# Tuning a minibinder against a CheW-like protein

The target is a CheW-like domain-containing protein from Entotheonella, possibly just one domain of it. The binding site combines exposed β-strand edges with a neighbouring, largely nonpolar surface.

Target sequence: MLLLPQRDVRTLESVLDIHTGHPPARGVGWLSYDHQEWPVYGMDAALNPVSDVPASQRICTLLILAEGYFGLLCSDITTVQGSAVEFRPLPPAMAKPNTPLSALALFRDRVGLVSTTMALAAHFHVNVATLTIT

Starting binder, 87 residues: SSSSSNSSENYVVLNLEEEDEPVDFEDEDGVIYPFTPEQFAALPDGGVSDKLTKKFEKAMKEKDKKKKLKKMRKFVKEYQKELKARQ

A model of the two together, with the target as the first chain:
Amino acid sequence: MLLLPQRDVRTLESVLDIHTGHPPARGVGWLSYDHQEWPVYGMDAALNPVSDVPASQRICTLLILAEGYFGLLCSDITTVQGSAVEFRPLPPAMAKPNTPLSALALFRDRVGLVSTTMALAAHFHVNVATLTIT
Amino acid sequence: SSSSSNSSENYVVLNLEEEDEPVDFEDEDGVIYPFTPEQFAALPDGGVSDKLTKKFEKAMKEKDKKKKLKKMRKFVKEYQKELKARQ
């Protein structure tokens, strides 16, 4: 499970609305939102970018950047209060160079991997400089 | 209702897993994890054997999704055994 600040989420969209014909580098397609096209990315459980939409990932989470958006696929999404989460440092085995992960999150006997929208944008090499937020 | 402190921000929890059979850990809400909180807290920072550290690293290097999930499930099972052996 991957944790991101809820403030970073603009909206949730259906995977069925993604245009997959000419995907961006490291991505799976494009999503039309607010009269613009935004790149959409997916990851496997090891956080490797995928080239095709995984069959189980039916939700596209539109994440906020300073100058645009990008989509991130998932199979399910829930929320948790930050006060209910115990954050811990990444174990050495997970602390690879250029990892998008910043911490572990322990909550309700669950464990998640903490990231940020900026770290994920760097992970996918997202370029949104050609798009304007309106 | 009214907002209190902004020091406790909400998080979204995204599940990236396919429908493959998860490890045997299930919480009381029916959510299944590849790892328990104790397993993650004790993951290789000196709290587990070098063998388990190597297994985790090997699973993370696997490029095939199904093989990676299978290796991660094996790692979690071995990790659970090691935790029990320490009691």
């Amino acid at each position: 499970m991957l944790l991101l600040p809820q403030r970073d989420v603009r909206t949730l969209e259906s995977v069925l609305d993604i245009h997959t014909g000419h995907p961006p580098a490291r991505g799976v397609g494009w999503l039309s939102y607010d009269h613009q096209e935004w790149p959409v990315y997916g990851m496997d459980a090891a956080l490797n970018p995928v080239s095709d939409v995984p069959a189980s990932q039916r939700i596209c989470t539109l994440l906020i950047l300073a100058e645009g958006y990008f989509g991130l696929l998932c199979s399910d999404i829930t929320t948790v209060q930050g006060s209910a989460v115990e954050f811990r440092p990444l174990p050495p085995a997970m602390a690879k160079p250029n990892t998008p992960l910043s911490a572990l999150a322990l909550f309700r006997d669950r464990v998640g991997l903490v990231s940020t929208t900026m770290a994920l944008a760097a992970h996918f090499h997202v370029n949104v400089a050609t798009l304007t937020i309106t | 209702s009214s907002s209190s402190s902004n020091s406790s921000e909400n998080y979204v929890v995204l599940n990236l897993e396919e429908e493959d059979e998860p490890v045997d850990f299930e919480d009381e809400d029916g959510v299944i994890y590849p790892f328990t909180p104790e397993q993650f807290a004790a993951l290789p920072d000196g709290g587990v054997s070098d063998k388990l550290t190597k297994k985790f690293e090997k699973a993370m290097k696997e490029k095939d999704k199904k093989k990676k999930l299978k290796k991660m499930r094996k790692f979690v099972k071995e990790y659970q055994k090691e935790l029990k052996a320490r009691q």

The binder's first strand, Asn10 to Asn15, pairs with the target's N-terminal segment on one side and its Ser75 to Val80 stretch on the other. Binder Phe40 and Asp45 rest against target Met94 and Pro92, respectively. All structures and outcomes here are computed rather than measured, and real binding may differ. Each trial is compared with the parent sequence, meaning the best design so far.

## E38Q

Would E38Q help or hurt the interaction with the target? It is predicted to help. Glu38, in the binder's first helix, has no stable partner, whereas Gln38 lies against target Ala45 and the binder shifts position. Removing a negative charge may make it easier to approach this loop, which also holds target Asp44. The substitution is kept.

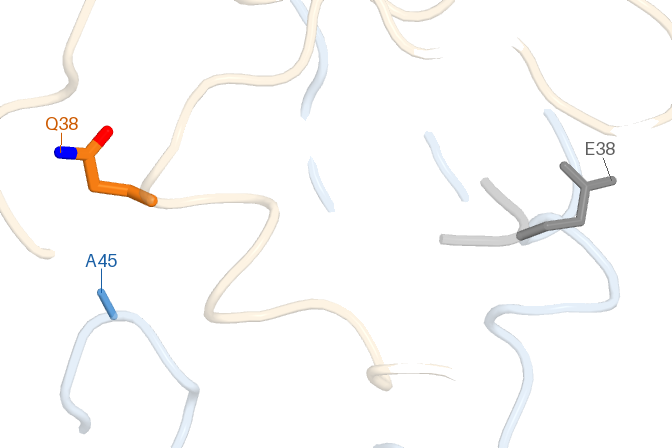
E38Q near target Ala45, with the old binder overlaid on the new pose, the old side chain gray, the new one orange and the target blue. Throughout, dashed lines are the polar contacts of just the one model drawn; some don't hold up in repeat predictions, and the text doesn't count them.

## S4L

Is the S4L variant a poorer binder than the parent sequence? No, it is modelled as equivalent. Neither serine nor leucine settles on the target from this spot in the binder's N-terminal loop, so the extra nonpolar surface apparently goes unused. Ser4 stays.

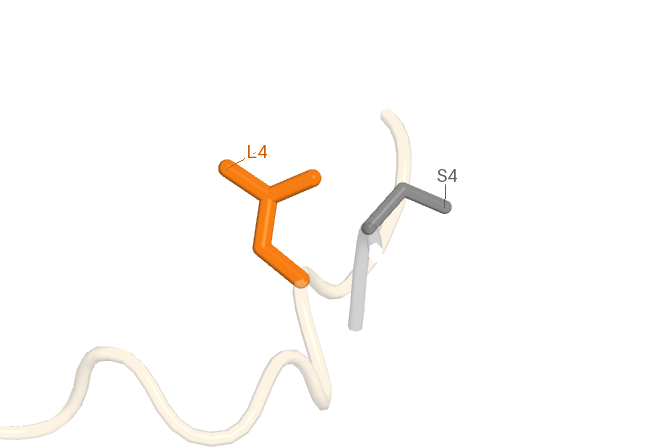
S4L, with the old binder overlaid on the new pose and no target residue near enough to draw.

## L43Y

Does L43Y damage binding? It doesn't; predicted binding is stable. Binder loop residue Leu43 touches target Met94, and tyrosine reaches Pro91 and Ala93 as well. Meanwhile, binder Leu16 leaves target Cys74, perhaps offsetting the ring's wider reach. Leu43 stays.

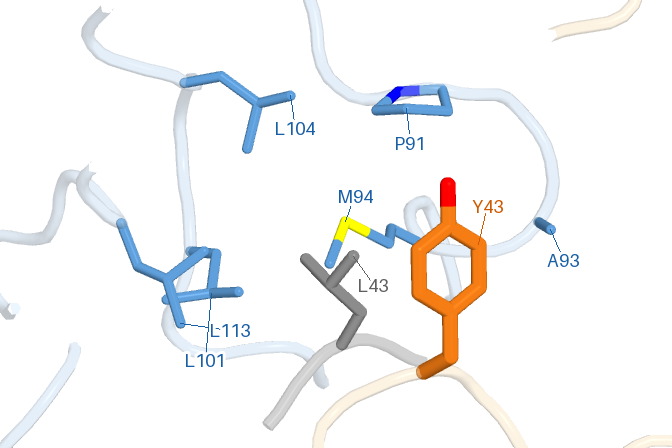
L43Y among target residues including Pro91, Ala93 and Met94.

## E9Y + Y33A + L83V

Is E9Y + Y33A + L83V beneficial, detrimental or neutral? Detrimental, by prediction. Binder Tyr9 trades a salt bridge with target Arg7 for a hydrogen bond and packing. In the binder's third strand, Ala33 lacks the ring that lay against target Arg88, Leu104 and Leu106, while position 83 contributes little either way. The binder shifts, and either the lost charge pair or the lost ring could be responsible. The set is dropped.

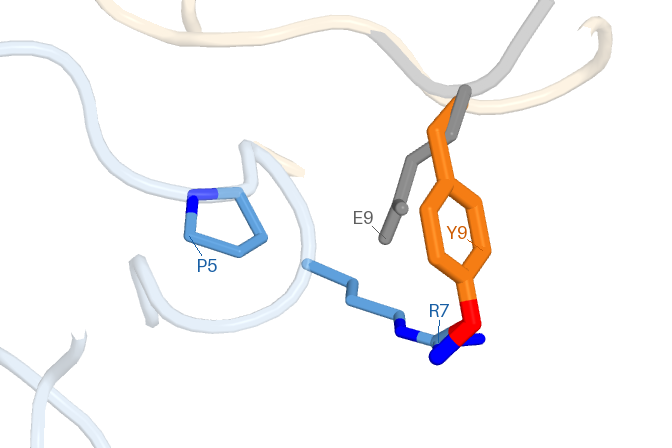
E9Y beside target Pro5 and Arg7.

## S5L + N15E + L83I

Is the S5L + N15E + L83I variant a stronger binder? Yes, it is computed to be stronger. Binder Leu5 meets target Phe87, which serine did not engage. Binder Glu15 preserves the backbone pairing with target Ser75 and Asp76, adding contact with Met1 and a salt bridge to Arg110. Ile83, in the binder's third helix, stays clear of the target. Both the nonpolar contact and the charge pair are plausible contributors, and all three substitutions carry forward.

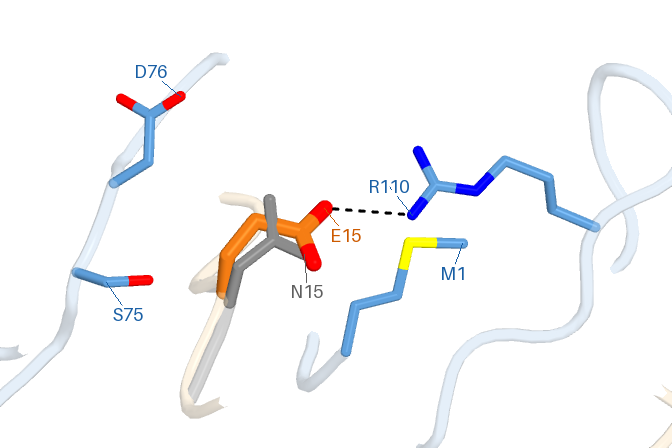
N15E with target Met1, Ser75, Asp76 and Arg110.

## S4L alongside Leu5

Say we put S4L into this new parent sequence: gain, loss or no real change? No real change is expected. Binder Leu4 only grazes target Phe87, which binder Leu5 already covers, so it seems to add little over serine. It is not adopted here.

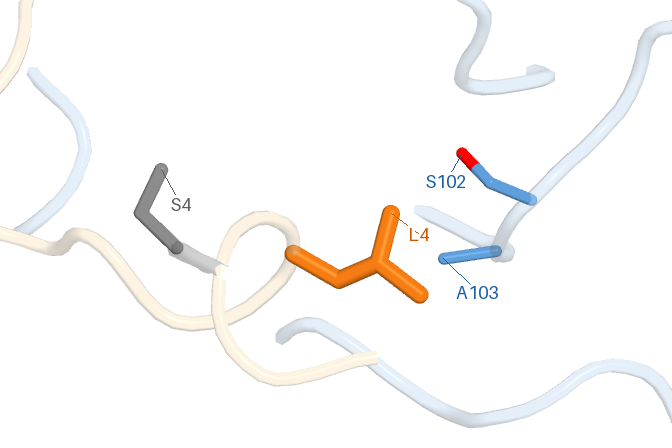
S4L near target Ser102 and Ala103, with the old binder overlaid on the new pose.

## L5S + Q38E + P44E

Would L5S + Q38E + P44E help or hurt? It is predicted to hurt badly. Each substitution removes a contact: binder position 5 leaves target Phe87, position 38 leaves target Ala45, and loop position 44 leaves target Lys96. Glutamate might seem a natural partner for that lysine, but no salt bridge replaces the proline's packing. The parent sequence stands.

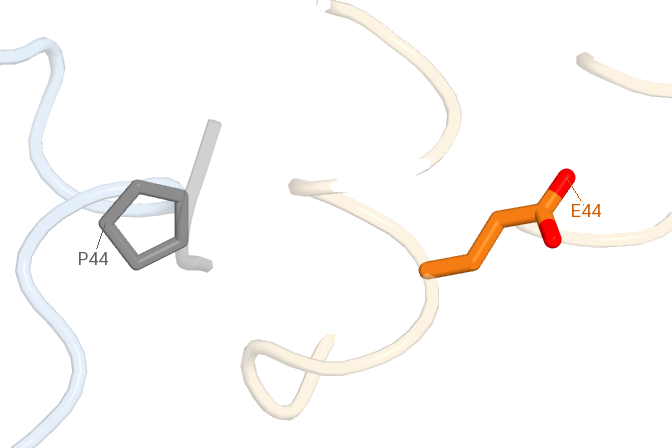
P44E, with the old binder overlaid on the new pose and no target residue within drawing range.

## Y11F + V12I + P44Y

Is the Y11F + V12I + P44Y variant a poorer binder? Yes, it is modelled as far poorer. In the parent sequence, Tyr11 lies against target Leu4, Pro5, Gly82 and Phe87, Val12 against target Leu4, Gln6, Val9 and Ile77, and Pro44 against target Lys96. The variant cannot be placed reliably, so contacts cannot tell us whether the missing hydroxyl, the extra bulk or the loss of proline matters. None is kept.

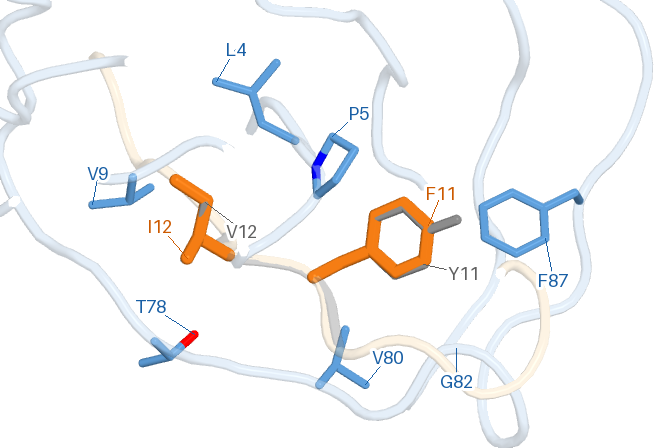
Y11F + V12I among target residues including Leu4, Pro5, Val9 and Phe87.

## E9R + V13Y + Q38R

Does E9R + V13Y + Q38R damage binding? It does; predicted binding suffers greatly. No trustworthy arrangement emerges, leaving only the old contacts as clues. Binder Arg9 would put a positive charge where glutamate paired with target Arg7, and Tyr13 may overfill valine's space among target Met1, Leu3, Val80 and Phe107. Arg38 replaces the glutamine that met target Ala45. All three are discarded.

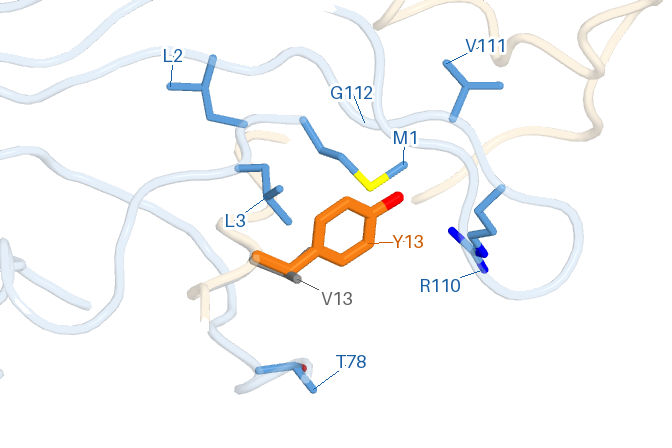
V13Y with target residues including Met1, Leu3 and Thr78.

## V13I

Which label fits V13I: beneficial, detrimental or neutral? Neutral, as computed. Binder Ile13 touches the same nonpolar target residues as valine and keeps the backbone hydrogen bond to target Thr78. The site seems to tolerate a slightly larger β-branched side chain without rewarding it. Val13 remains.

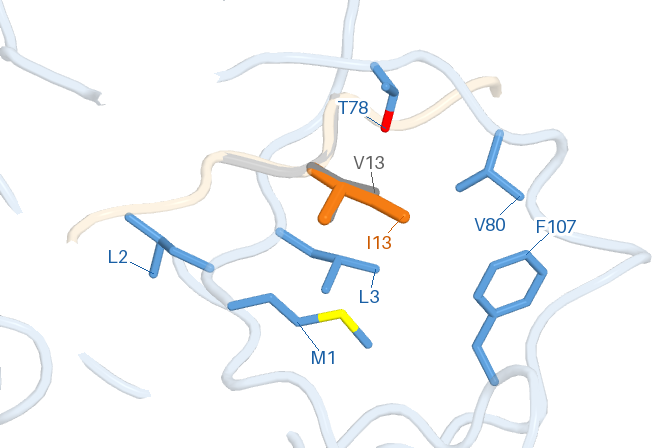
V13I with target residues including Met1, Leu3, Val80 and Phe107.

## E9P + E15V + Q39F

Say we engineer in E9P + E15V + Q39F: gain, loss or no real change? A large predicted loss. Binder Pro9 and Val15 keep their backbone pairing but give up the salt bridges to target Arg7 and Arg110. In the first helix, Phe39 swaps a hydrogen bond to the backbone of target Val111 for contact with Pro91 and Met94. The binder moves, and its Leu5 leaves target Phe87. The new packing apparently cannot repay these losses, and the set is dropped.

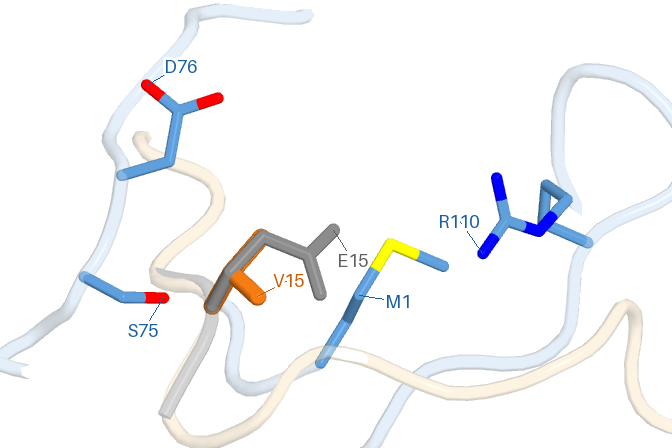
E15V with target Met1, Ser75, Asp76 and Arg110.

## G46P

Would G46P help or hurt? It is expected to help. Gly46, in a binder loop, has no lasting contact, while proline brushes target Lys96 and binder Gln39 gains packing against target Val111. With so little direct contact, the benefit may come from stiffening the loop. Pro46 joins the parent sequence.

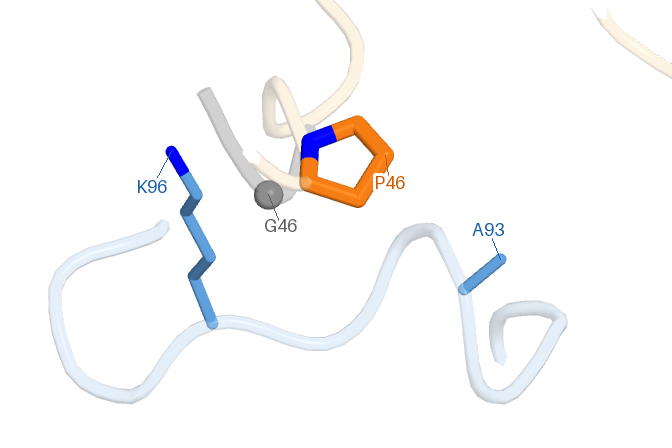
G46P near target Ala93 and Lys96.

## Q38E

Is the Q38E variant a poorer binder? Yes, a much poorer one in the prediction. Binder position 38 loses target Ala45 and the binder repositions, parting its Glu17 from target Asp44 and its Phe25 from target Met94. This single reversal mirrors the first trial and supports the inference that a negative charge is unwelcome here. Gln38 stays.

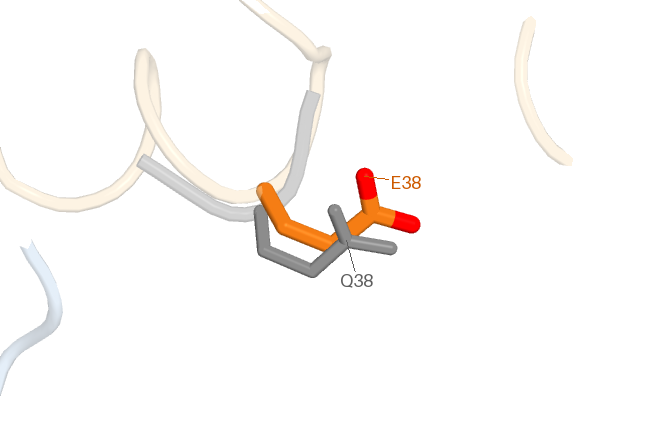
Q38E, with the old binder overlaid on the new pose and no target residue close enough to show.

## S4L + S8K + G47N

Does S4L + S8K + G47N damage binding? It doesn't; modelled binding improves. None of these binder loop positions holds a steady contact before or after, so contacts do not explain the gain. S4L alone was neutral in earlier backgrounds, but that does not establish which substitution matters now. All three carry forward.

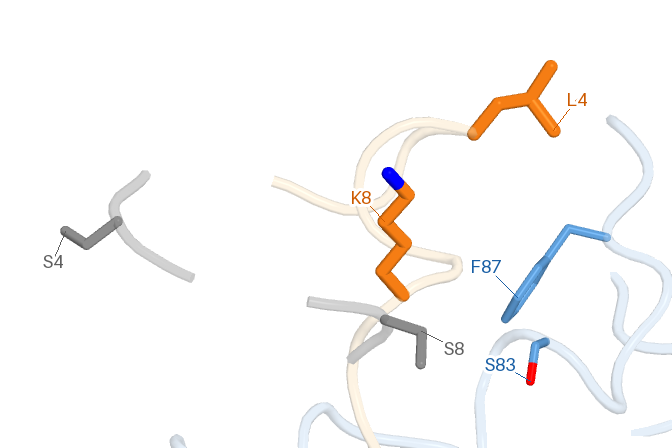
S4L + S8K with target Ser83 and Phe87.

## Y79D

Is Y79D beneficial, detrimental or neutral? It is predicted to be strongly detrimental. Tyr79, in the binder's third helix, leans on target Met94, and aspartate loses that contact. Binder Leu16 also leaves target Asp44 and Ala45. A short, charged side chain is probably a poor substitute for an aromatic face against methionine. Tyr79 is retained.

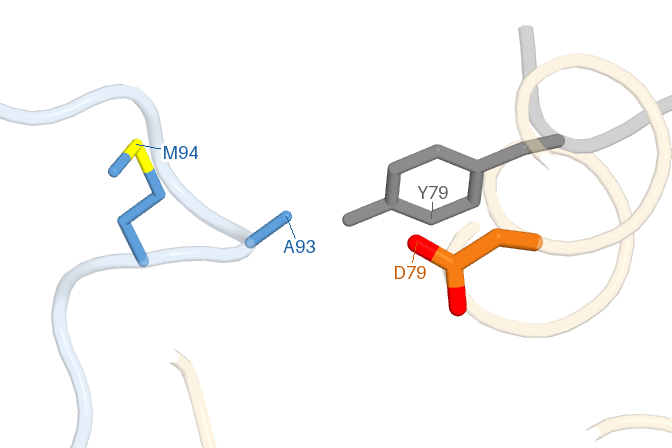
Y79D beside target Ala93 and Met94.

## E15F + F25R + A41S

Is the E15F + F25R + A41S variant a stronger binder? No, it is computed to be far weaker. Binder Phe15 touches target Arg110 but cannot form glutamate's salt bridge. In the second strand, Arg25 gives up phenylalanine's contact with target Met94 and ends up near the like-charged target Arg58. Binder position 41, once skimming target Ala46, makes a backbone hydrogen bond to target Gln6 as the pose changes. Lost packing and poorer charge matching may both count. The set is rejected.

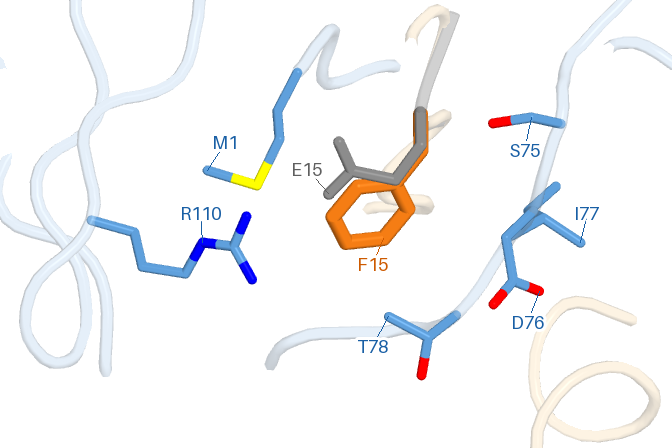
E15F with target residues including Met1, Asp76 and Arg110.

## N10E + V31D + Y79V

Say we introduce N10E + V31D + Y79V: gain, loss or no real change? A loss is predicted. Binder Glu10 keeps its strand pairing but moves its side-chain hydrogen bond from target Gln6 to Gln81. Third-strand Asp31 only skims target Arg88, where valine packed, and Val79 no longer engages target Met94. The last change echoes Y79D, although its share is not isolated. The parent sequence stands.

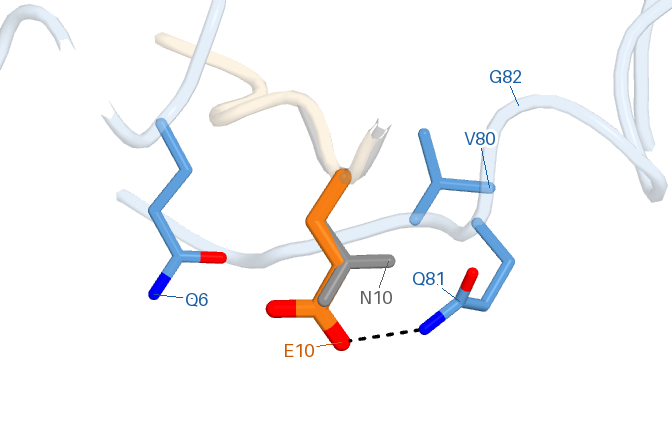
N10E with target Gln6, Val80, Gln81 and Gly82.

## V48I

Would V48I help or hurt? It is modelled to help. Neither side chain at this binder loop position engages the target. Elsewhere, binder Glu17 gains a hydrogen bond to the backbone of target Ala45, while binder Glu28 and Leu43 settle against target Pro92 and Leu104, respectively. The larger side chain may act indirectly by adjusting the binder's own packing. Ile48 is kept.

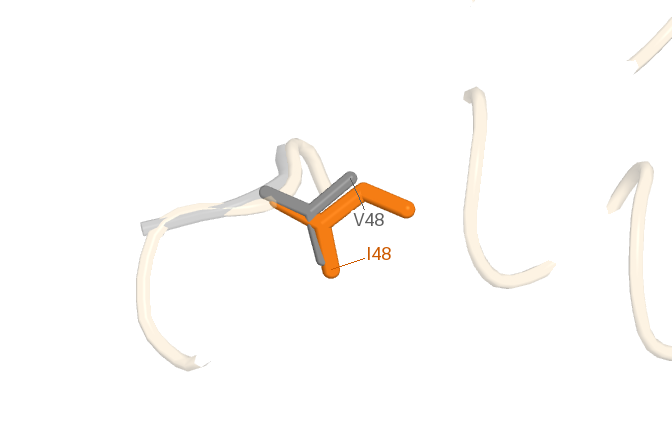
V48I, with no target residue near enough to appear.

## L14Y + E17M + Y79I

Is the L14Y + E17M + Y79I variant a poorer binder? Yes, it is expected to be poorer. Binder Tyr14 keeps leucine's contacts and adds target Leu4 and a hydrogen bond to Thr61. Loop residue Met17 removes a like-charge pairing with target Asp44 but loses the hydrogen bond to Ala45, and binder Ile79 loses target Met94. Those losses, or crowding by the new ring, may outweigh the added contacts. None carries forward.

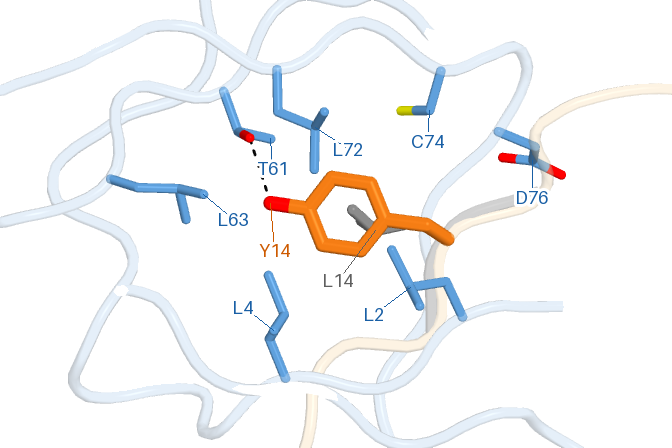
L14Y among target residues including Leu2, Leu4, Thr61 and Leu72.

## The final design

The best design carries S4L + S5L + S8K + N15E + E38Q + G46P + G47N + V48I + L83I. It is predicted to bind far better than the start, and its interface is modelled with confidence.

Final sequence: SSSLLNSKENYVVLELEEEDEPVDFEDEDGVIYPFTPQQFAALPDPNISDKLTKKFEKAMKEKDKKKKLKKMRKFVKEYQKEIKARQ

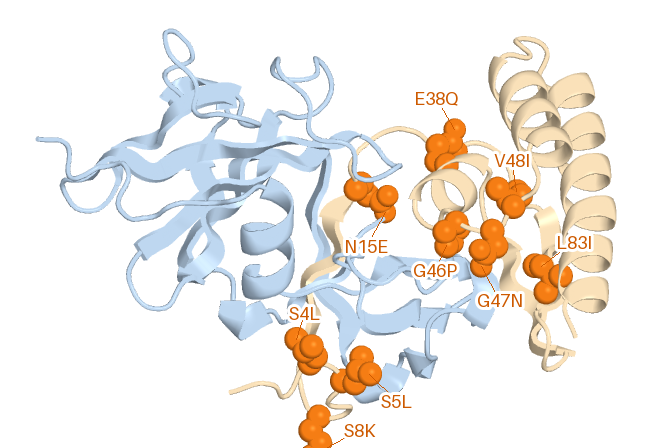
The final complex, with the target pale blue, the binder pale orange and side chains that differ from the start as orange spheres.

## What this target wants

The predictions favor a binder strand, at positions 10 to 15, that pairs with the target on both edges. Tyr11, Val12, Val13 and Leu14 supply its nonpolar packing, with isoleucine tolerated at 13. Glutamates at binder positions 9 and 15 match target Arg7 and Arg110, and binder Leu5 covers target Phe87, though the evidence for these comes from combined substitutions.

Beyond the strand, they favor aromatic and aliphatic side chains around target Met94, supplied by binder Phe25, Phe35, Phe40, Leu43 and Tyr79, with binder Tyr33 covering target Leu104 and Leu106. The binder also fares better with neutral glutamine at 38, proline at 46 and isoleucine at 48, the last two probably acting through its own shape.

The clearest things to avoid are glutamate at binder position 38 and aspartate at 79. Combinations that remove the salt bridges, strip away interface rings or put tyrosine at 13 or 14 are also predicted to weaken binding, even when some new contacts appear.